Researcher: The target is the preprotein translocase subunit SecB from Burkholderiales: MEALNVRPKLVSFRATRFHGENPVSTQKAQPLTLELTQTIEVGLAIETEKENQFQAIVKIDFVATAKQADSGEKAAEFTAGYEAKYEYPAGVVEEQVAPLFEQEVYQYMLVSQSFPLAMTHFRRELQSFGVDARMLPLGI

The starting design is a 67-residue minibinder: DEDGEFYDPRTGRWYRWLERRRIPLPRPLRFLSLAVINARGRPVQHVVAEILPSGEIVWFPPINDNQ

Computed backbone of the complex, before any changes:
């Protein structure tokens, strides 16, 4: 059976954590540098009892640090984690799916569906703390 | 990470990891954000650039977000 026809459906997306602080008002114009660190993991999981149902999971973590451009002193910091879950159709077997997870194209397909959701949420949360985050990329 | 199994409340089932893989990403992204201020001291334009590892600055089109 052609492995390319085995594509899971995105069935859930959620924030798993968010921690942020911006103790200084940044509504006034001031030069800031914003540094973003991204960590992305993809995984394949199987249901433990019958071993006939599979999920793909994408976990996305962001760390954003805003610093004053002239001094380098930290002005704000944000961390977040996101989880996207995908379900495979019934009847899929491990031999059809596991080799796909070795392929970068397949990994990229999963991430490209979930990354915009994570970044959209993250940007909105930063905005609620008074940090303009629209320059952060929506795509990987 | 160190957990070998997890529960999914939506399906009511337990799962175990068959494979987990970190996606290689480029180094941290750095941006410069500043406002263009008019003669009255009010921001009228928001300018953003990416700071490359070389130190080169690549400007984005202006963002008009302050009103």
């Amino acid at each position: 059976m052609e492995a390319l026809n085995v594509r899971p459906k995105l069935v859930s997306f959620r924030a798993t954590r968010f921690h942020g602080e911006n103790p200084v008002s940044t509504q006034k114009a001031q030069p800031l540098t914003l540094e973003l660190t991204q960590t992305i993991e993809v995984g394949l999981a199987i249901e433990t009892e019958k071993e006939n149902q599979f999920q793909a999971i994408v976990k996305i973590d962001f760390v954003a640090t805003a610093k004053q451009a002239d001094s380098g002193e930290k002005a704000a910091e944000f961390t977040a984690g996101y989880e996207a879950k995908y379900e495979y159709p019934a009847g899929v077997v491990e031999e059809q799916v596991a080799p796909l997870f070795e392929q970068e194209v397949y990994q990229y397909m999963l991430v490209s569906q979930s990354f915009p959701l994570a970044m959209t949420h993250f940007r909105r949360e930063l905005q609620s703390f008074g940090v303009d985050a629209r320059m952060l990329p929506l795509g990987i | 990470d160190e957990d070998g199994e997890f529960y999914d409340p939506r399906t009511g089932r337990w799962y175990r990891w068959l494979e987990r893989r970190r996606i290689p990403l480029p180094r941290p992204l750095r941006f410069l954000s500043l406002a263009v201020i008019n003669a009255r001291g009010r921001p009228v334009q928001h300018v953003v650039a990416e700071i490359l590892p070389s130190g080169e600055i690549v400007w984005f089109p202006p963002i008009n977000d302050n009103q």

Where does it sit on the target?

Modeller: Mostly along target residues 32 to 48, which pair backbone to backbone with the binder's second and third strands and the loop between them. The binder also reaches the target loop around D132 to P137. All structures and outcomes here are computed by a model, not measured.

Researcher: In the first round, do R16K and L25Y compromise recognition of the target?

Modeller: Yes, predicted recognition is compromised. Binder K16 keeps the arginine's contacts, including the salt bridge to target E51. In the binder's loop, L25 rests against target Q38 and I40, whereas tyrosine keeps only Q38. Losing that hydrophobic contact may be the cost, though the swaps are not separated.

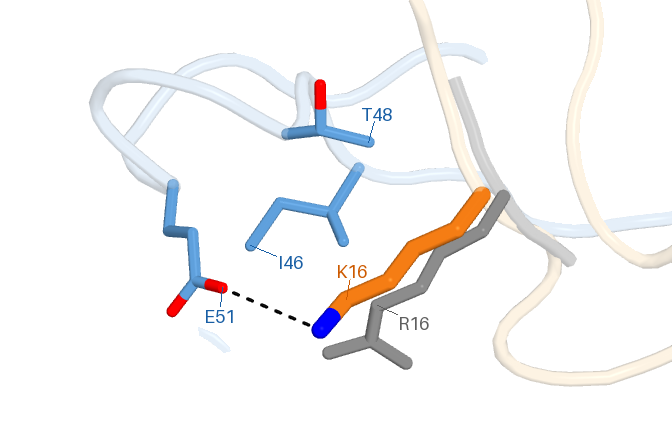
R16K beside target I46, T48 and E51, with the old side chain gray, the new one orange and target residues blue. Here and below, any dashes link polar atoms that lie close in one sampled model; the description keeps to bonds found in a majority of the models.

Researcher: Do L18Y and P28R reduce binding?

Modeller: Yes, they are predicted to reduce it. Binder L18, on the second strand, nestles among target L44, I46, F54 and E94, while loop residue P28 meets target E35. The variant cannot be placed reliably, so its contacts offer no explanation.

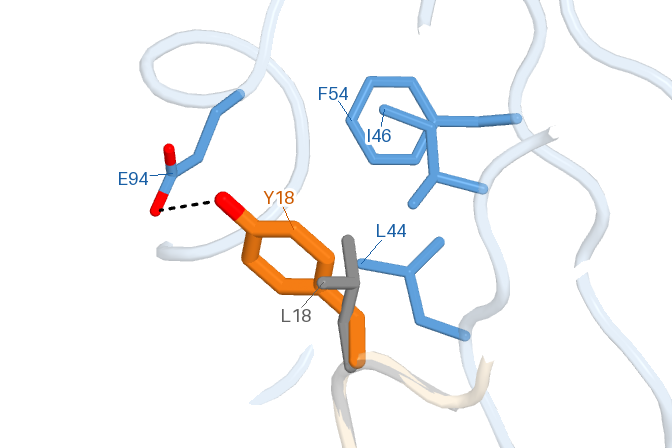
L18Y with target L44, I46, F54 and E94.

Researcher: Would the variant with R22Y and L29Y be a stronger or a weaker candidate?

Modeller: Neither; it seems equivalent in the predictions. Binder Y22 keeps target T39 and adds E41. Binder Y29 retains the leucine's contacts with target L36 and P137 and adds Q38. The larger rings touch more of the target to no evident benefit.

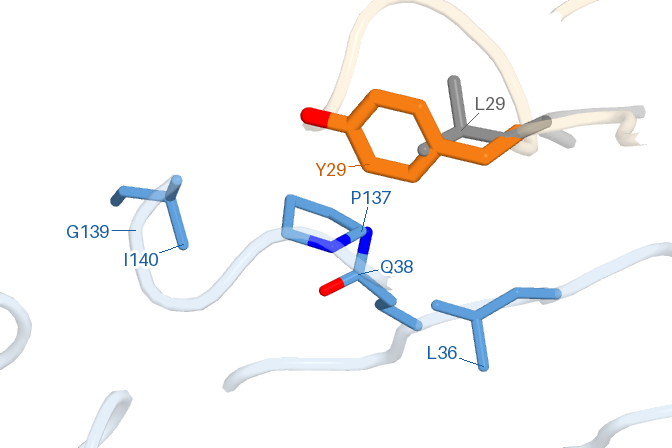
L29Y with target L36, Q38 and P137.

Researcher: With R30K and F31W, does the binder hold more tightly or more loosely than the running best?

Modeller: More loosely, by prediction. On the binder's third strand, R30 lies against target E35, and F31 pairs with the backbone of target L34 while touching M135 and L136. Tryptophan may be too bulky there, but without a dependable structure neither swap can be blamed.

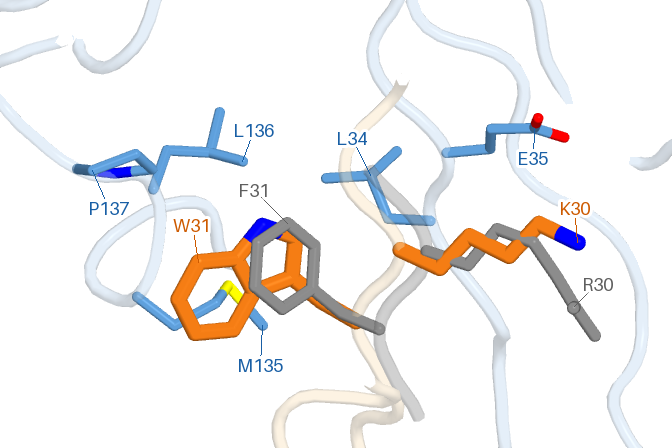
F31W and R30K with target L34, E35, M135, L136 and P137.

Researcher: Does L29Q compromise recognition?

Modeller: No, modelled recognition is essentially unaffected. Glutamine trades the leucine's packing against target L36 and P137 for a hydrogen bond to Q38. Leucine, tyrosine and glutamine all keep the backbone bond to target L36, which suggests that the side chain is secondary here.

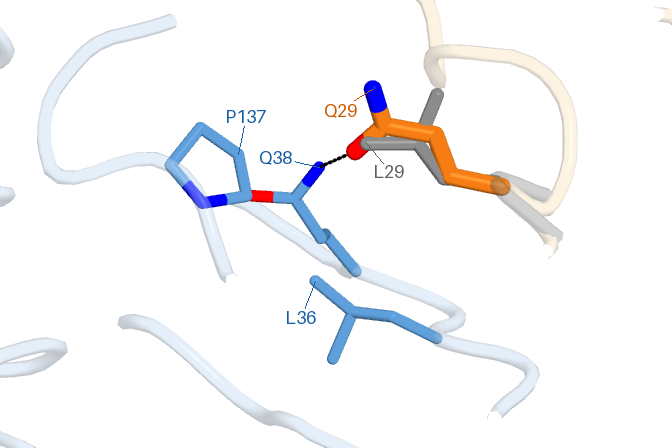
L29Q with target L36, Q38 and P137.

Researcher: Do D8I and L32R reduce binding?

Modeller: Yes, they reduce predicted binding. Binder D8, on the first strand, forms a hydrogen bond to target Q55 and a salt bridge with K85. Isoleucine can form neither and simply leans on Q55. Binder position 32 only grazes the target with either side chain, so the lost polar contacts are the likelier cause.

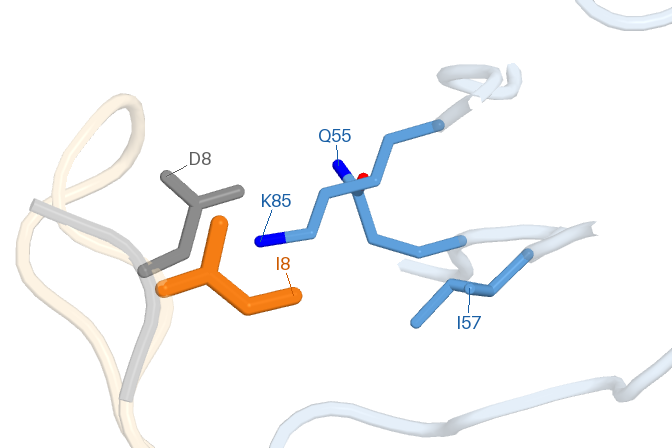
D8I with target Q55, I57 and K85.

Researcher: Would R13Q with D65W make a stronger or a weaker candidate?

Modeller: Neither; it is predicted to be equivalent. Binder Q13 stays against target E47 but lacks the arginine's hydrogen bond to Q53. In the binder's tail, W65 gives up a salt bridge with target R134 and hardly makes contact. Both polar links appear dispensable.

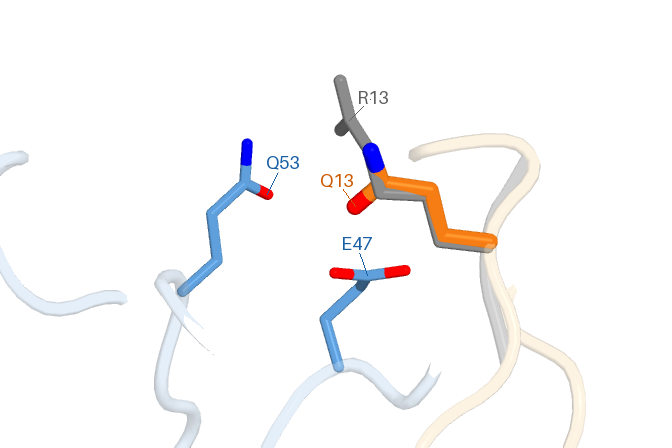
R13Q with target E47 and Q53.

Researcher: Does the variant with E19G and A35P bind more tightly or more loosely?

Modeller: More tightly, in the model, and it replaces the start as the running best. Binder G19 keeps the backbone bond to target L44. Where binder A35 only brushes target A29, proline sits against A29, Q30 and P31. Elsewhere, binder R21 gains a salt bridge with target E102, and binder F60 meets target M135. The rigid proline ring may suit that target loop, but either swap could contribute.

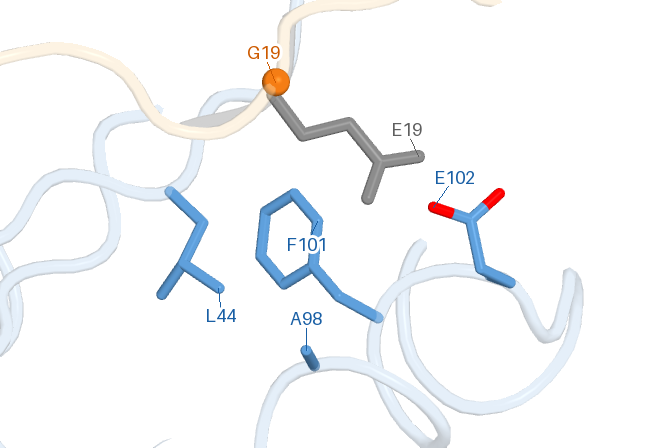
E19G with target L44, A98, F101 and E102.

Researcher: Does S33M compromise recognition?

Modeller: No, predicted recognition improves, and the swap joins the running best. Serine offers just a backbone bond to target L32. Methionine keeps it and lays its side chain against target L32 and L34, probably covering hydrophobic surface that a small polar residue leaves open. Nearby contacts shift too: binder Q45 gains a backbone bond to target G130, and binder F31 exchanges target M135 for L36.

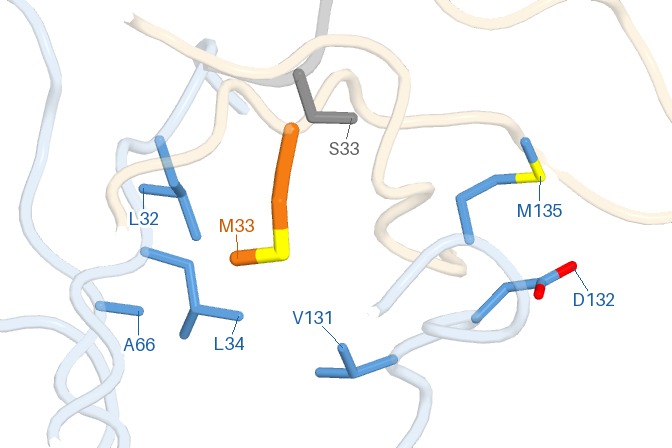
S33M with target L32, L34, A66 and V131.

Researcher: Does I23L reduce binding?

Modeller: No, predicted binding holds, and the running best stays as it is. In the binder's loop, leucine preserves the backbone bond to target I40 and the contacts with I40, V42 and Q107. It adds target Y108, while binder L25 loses target I140. Either hydrophobic shape seems to fit.

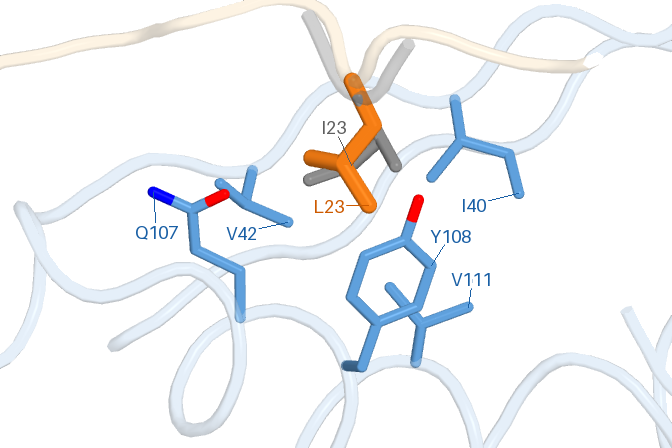
I23L with target I40, V42, Q107 and Y108.

Researcher: Would R10L be a stronger or a weaker candidate?

Modeller: Neither; the two look equivalent as modelled. Binder R10, in a loop, touches target V11 and forms a salt bridge with E87, whereas leucine makes no lasting contact. The bridge may be worth little, as is common for charge pairs exposed to water.

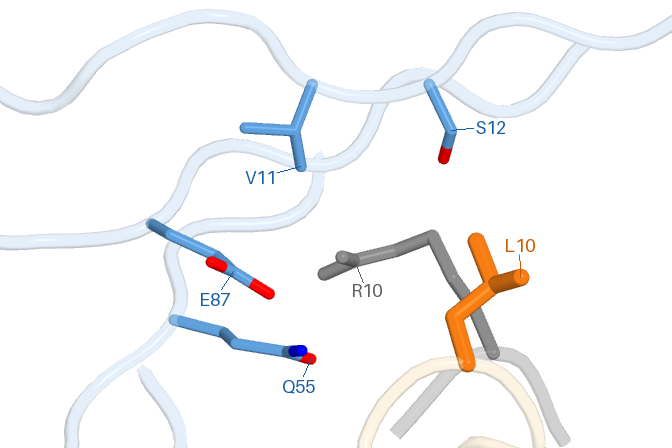
R10L with target V11, S12, Q55 and E87.

Researcher: Do F6Y and P28N make binding tighter or looser?

Modeller: Looser, according to the prediction. Binder Y6 keeps target A45 and I57 and adds a hydrogen bond to Q55. Binder N28 replaces the proline's contact with target E35 by a hydrogen bond to T37. Meanwhile, binder L25 loses target Q38, and binder F31 loses target L36 and P137. Removing proline may slacken the loop, though this round cannot separate the swaps.

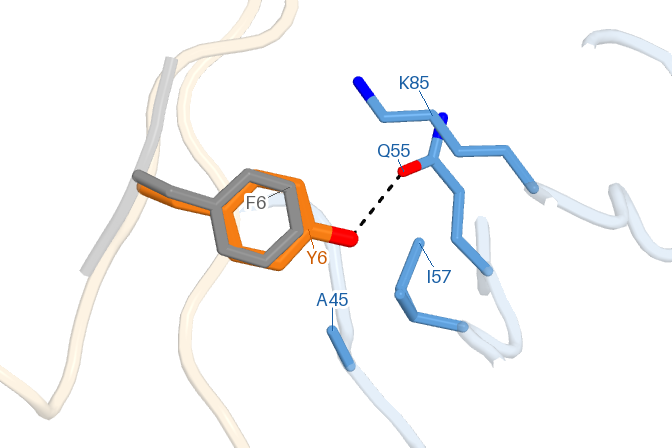
F6Y with target A45, Q55, I57 and K85.

Researcher: Does M33L compromise recognition?

Modeller: No, computed recognition is about the same, and methionine stays. Leucine makes the same backbone bond and also covers target L32 and L34. That supports the idea that hydrophobic contact with this pair is what serine lacks.

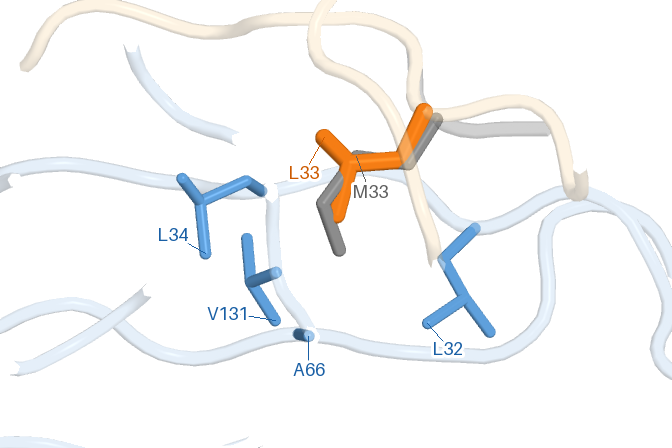
M33L with target L32, L34, A66 and V131.

Researcher: Does L18V reduce binding?

Modeller: Yes, it reduces predicted binding sharply. Valine keeps the backbone bond to target L44 and touches L44, A45 and I46, but falls short of F54 and E94. Binder L25 and F31 also lose contacts farther along the interface. Since this swap comes alone, the leucine's reach toward target F54 appears crucial, and being hydrophobic is not enough.

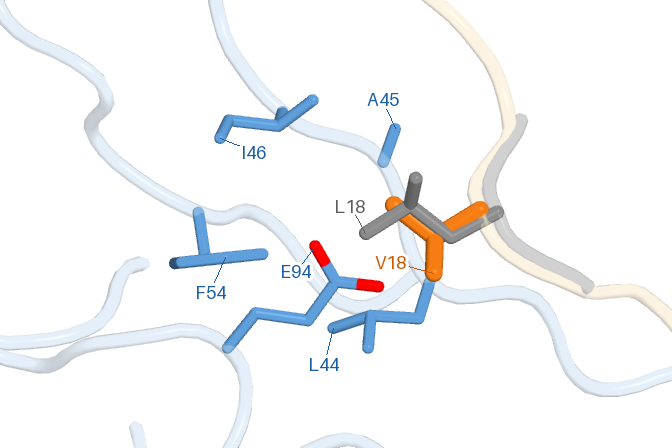
L18V with target L44, A45, I46, F54 and E94.

Researcher: Would Y15W with I23L be a stronger or a weaker candidate?

Modeller: Weaker, it seems from the model. On the binder's second strand, W15 spreads onto target A45, Q53 and F54 but loses the tyrosine's hydrogen bond to Q55. Binder L23 keeps the isoleucine's contacts, and that swap alone is neutral, so suspicion falls on Y15W. The missing hydroxyl or the added bulk could be responsible.

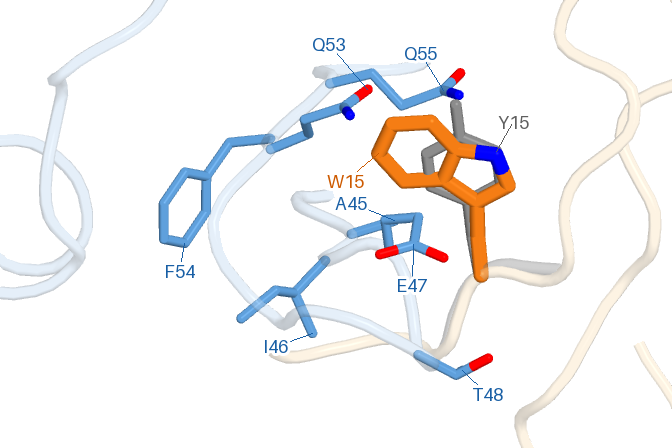
Y15W with target A45, I46, E47, Q53, F54 and Q55.

Researcher: With M33F and F60A, is binding tighter or looser than for the running best?

Modeller: It is expected to be looser. Binder F33 keeps its backbone bond and reaches target L34, V131 and A133, but its side chain leaves target L32. Binder A60 still touches target M135, though binder I63 no longer does. A poorly fitting ring at 33 or thinner cover over target M135 could explain it.

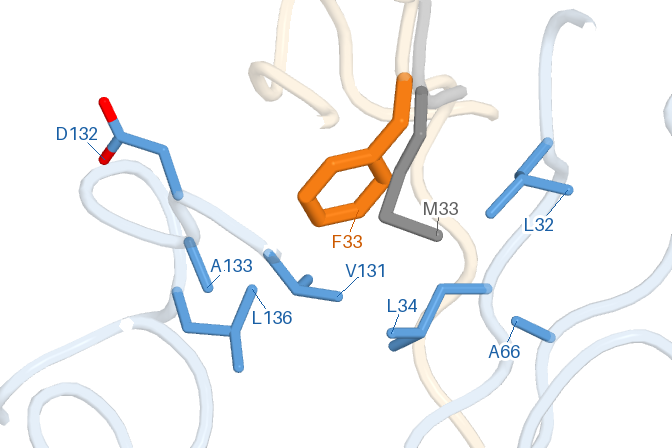
M33F with target L32, L34, V131 and A133.

Researcher: Do G19E and H46R compromise recognition?

Modeller: No, predicted recognition improves, and both swaps enter the running best. On the binder's fourth strand, H46 rests against target D132, and arginine adds a salt bridge to it despite target R134 nearby. Restored binder E19 keeps the backbone bond and touches target F101, though it lies near the like-charged E102. The new contacts apparently outweigh the repulsion, but neither swap can take sole credit.

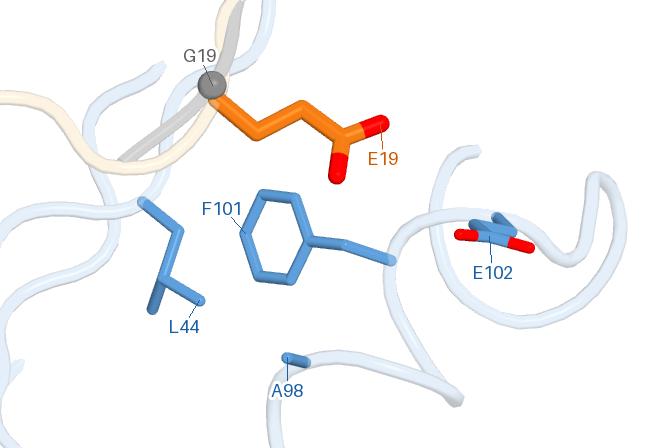
G19E with target L44, A98, F101 and E102.

Researcher: Does F6L reduce binding?

Modeller: No, binding is predicted to hold, and the running best keeps phenylalanine. Binder F6 lies against target A45 and I57, which leucine scarcely reaches, and binder W17 also loses target A45. Close packing from position 6 seems to matter little.

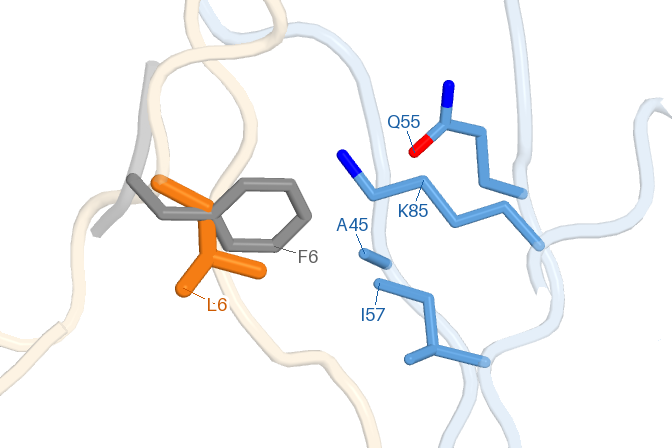
F6L with target A45, Q55, I57 and K85.

Researcher: Which design ranks best overall?

Modeller: The one carrying S33M, A35P and H46R, with position 19 back to glutamate. It is predicted to bind far better than the start, with a confidently modelled interface: DEDGEFYDPRTGRWYRWLERRRIPLPRPLRFLMLPVINARGRPVQRVVAEILPSGEIVWFPPINDNQ

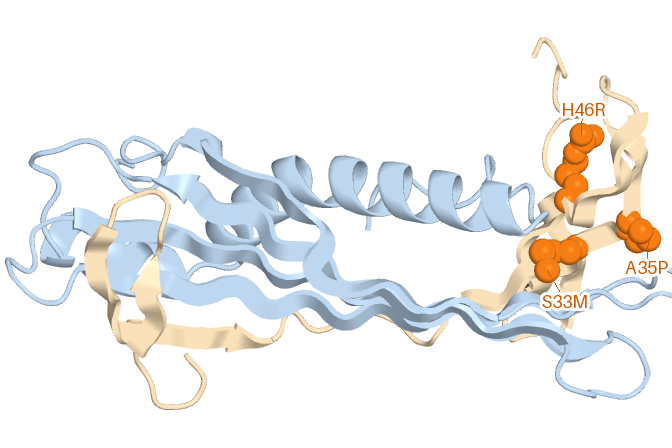
The whole final complex, with the target pale blue, the binder pale orange and the side chains that differ from the start as orange spheres.

Researcher: What does this target want from a binder?

Modeller: The predictions favor backbone pairing along target L32 to T48, supported by hydrophobic side chains of suitable size. The clearest cases are leucine at binder 18, reaching target F54, and methionine or leucine at binder 33, covering target L32 and L34. Binder 23 accepts isoleucine or leucine.

With less certainty, because the swaps come in pairs, they favor binder P35 against the target loop at A29, binder R46 opposite target D132, and binder D8 and Y15 as polar partners for target Q55, with D8 also bridging to target K85. Binder positions 10, 13, 22, 29 and 65 tolerate the swaps tried, and position 6 tolerates leucine.

Above all, they disfavor shortening binder L18 to valine. Variants with larger aromatics at binder 15, 18, 25, 31 or 33, or without P28 or F60, also rank lower, always alongside another swap. Added bulk or an extra hydrogen bond does not reliably improve predicted binding; matching the shape of the target's hydrophobic patches seems to count for more.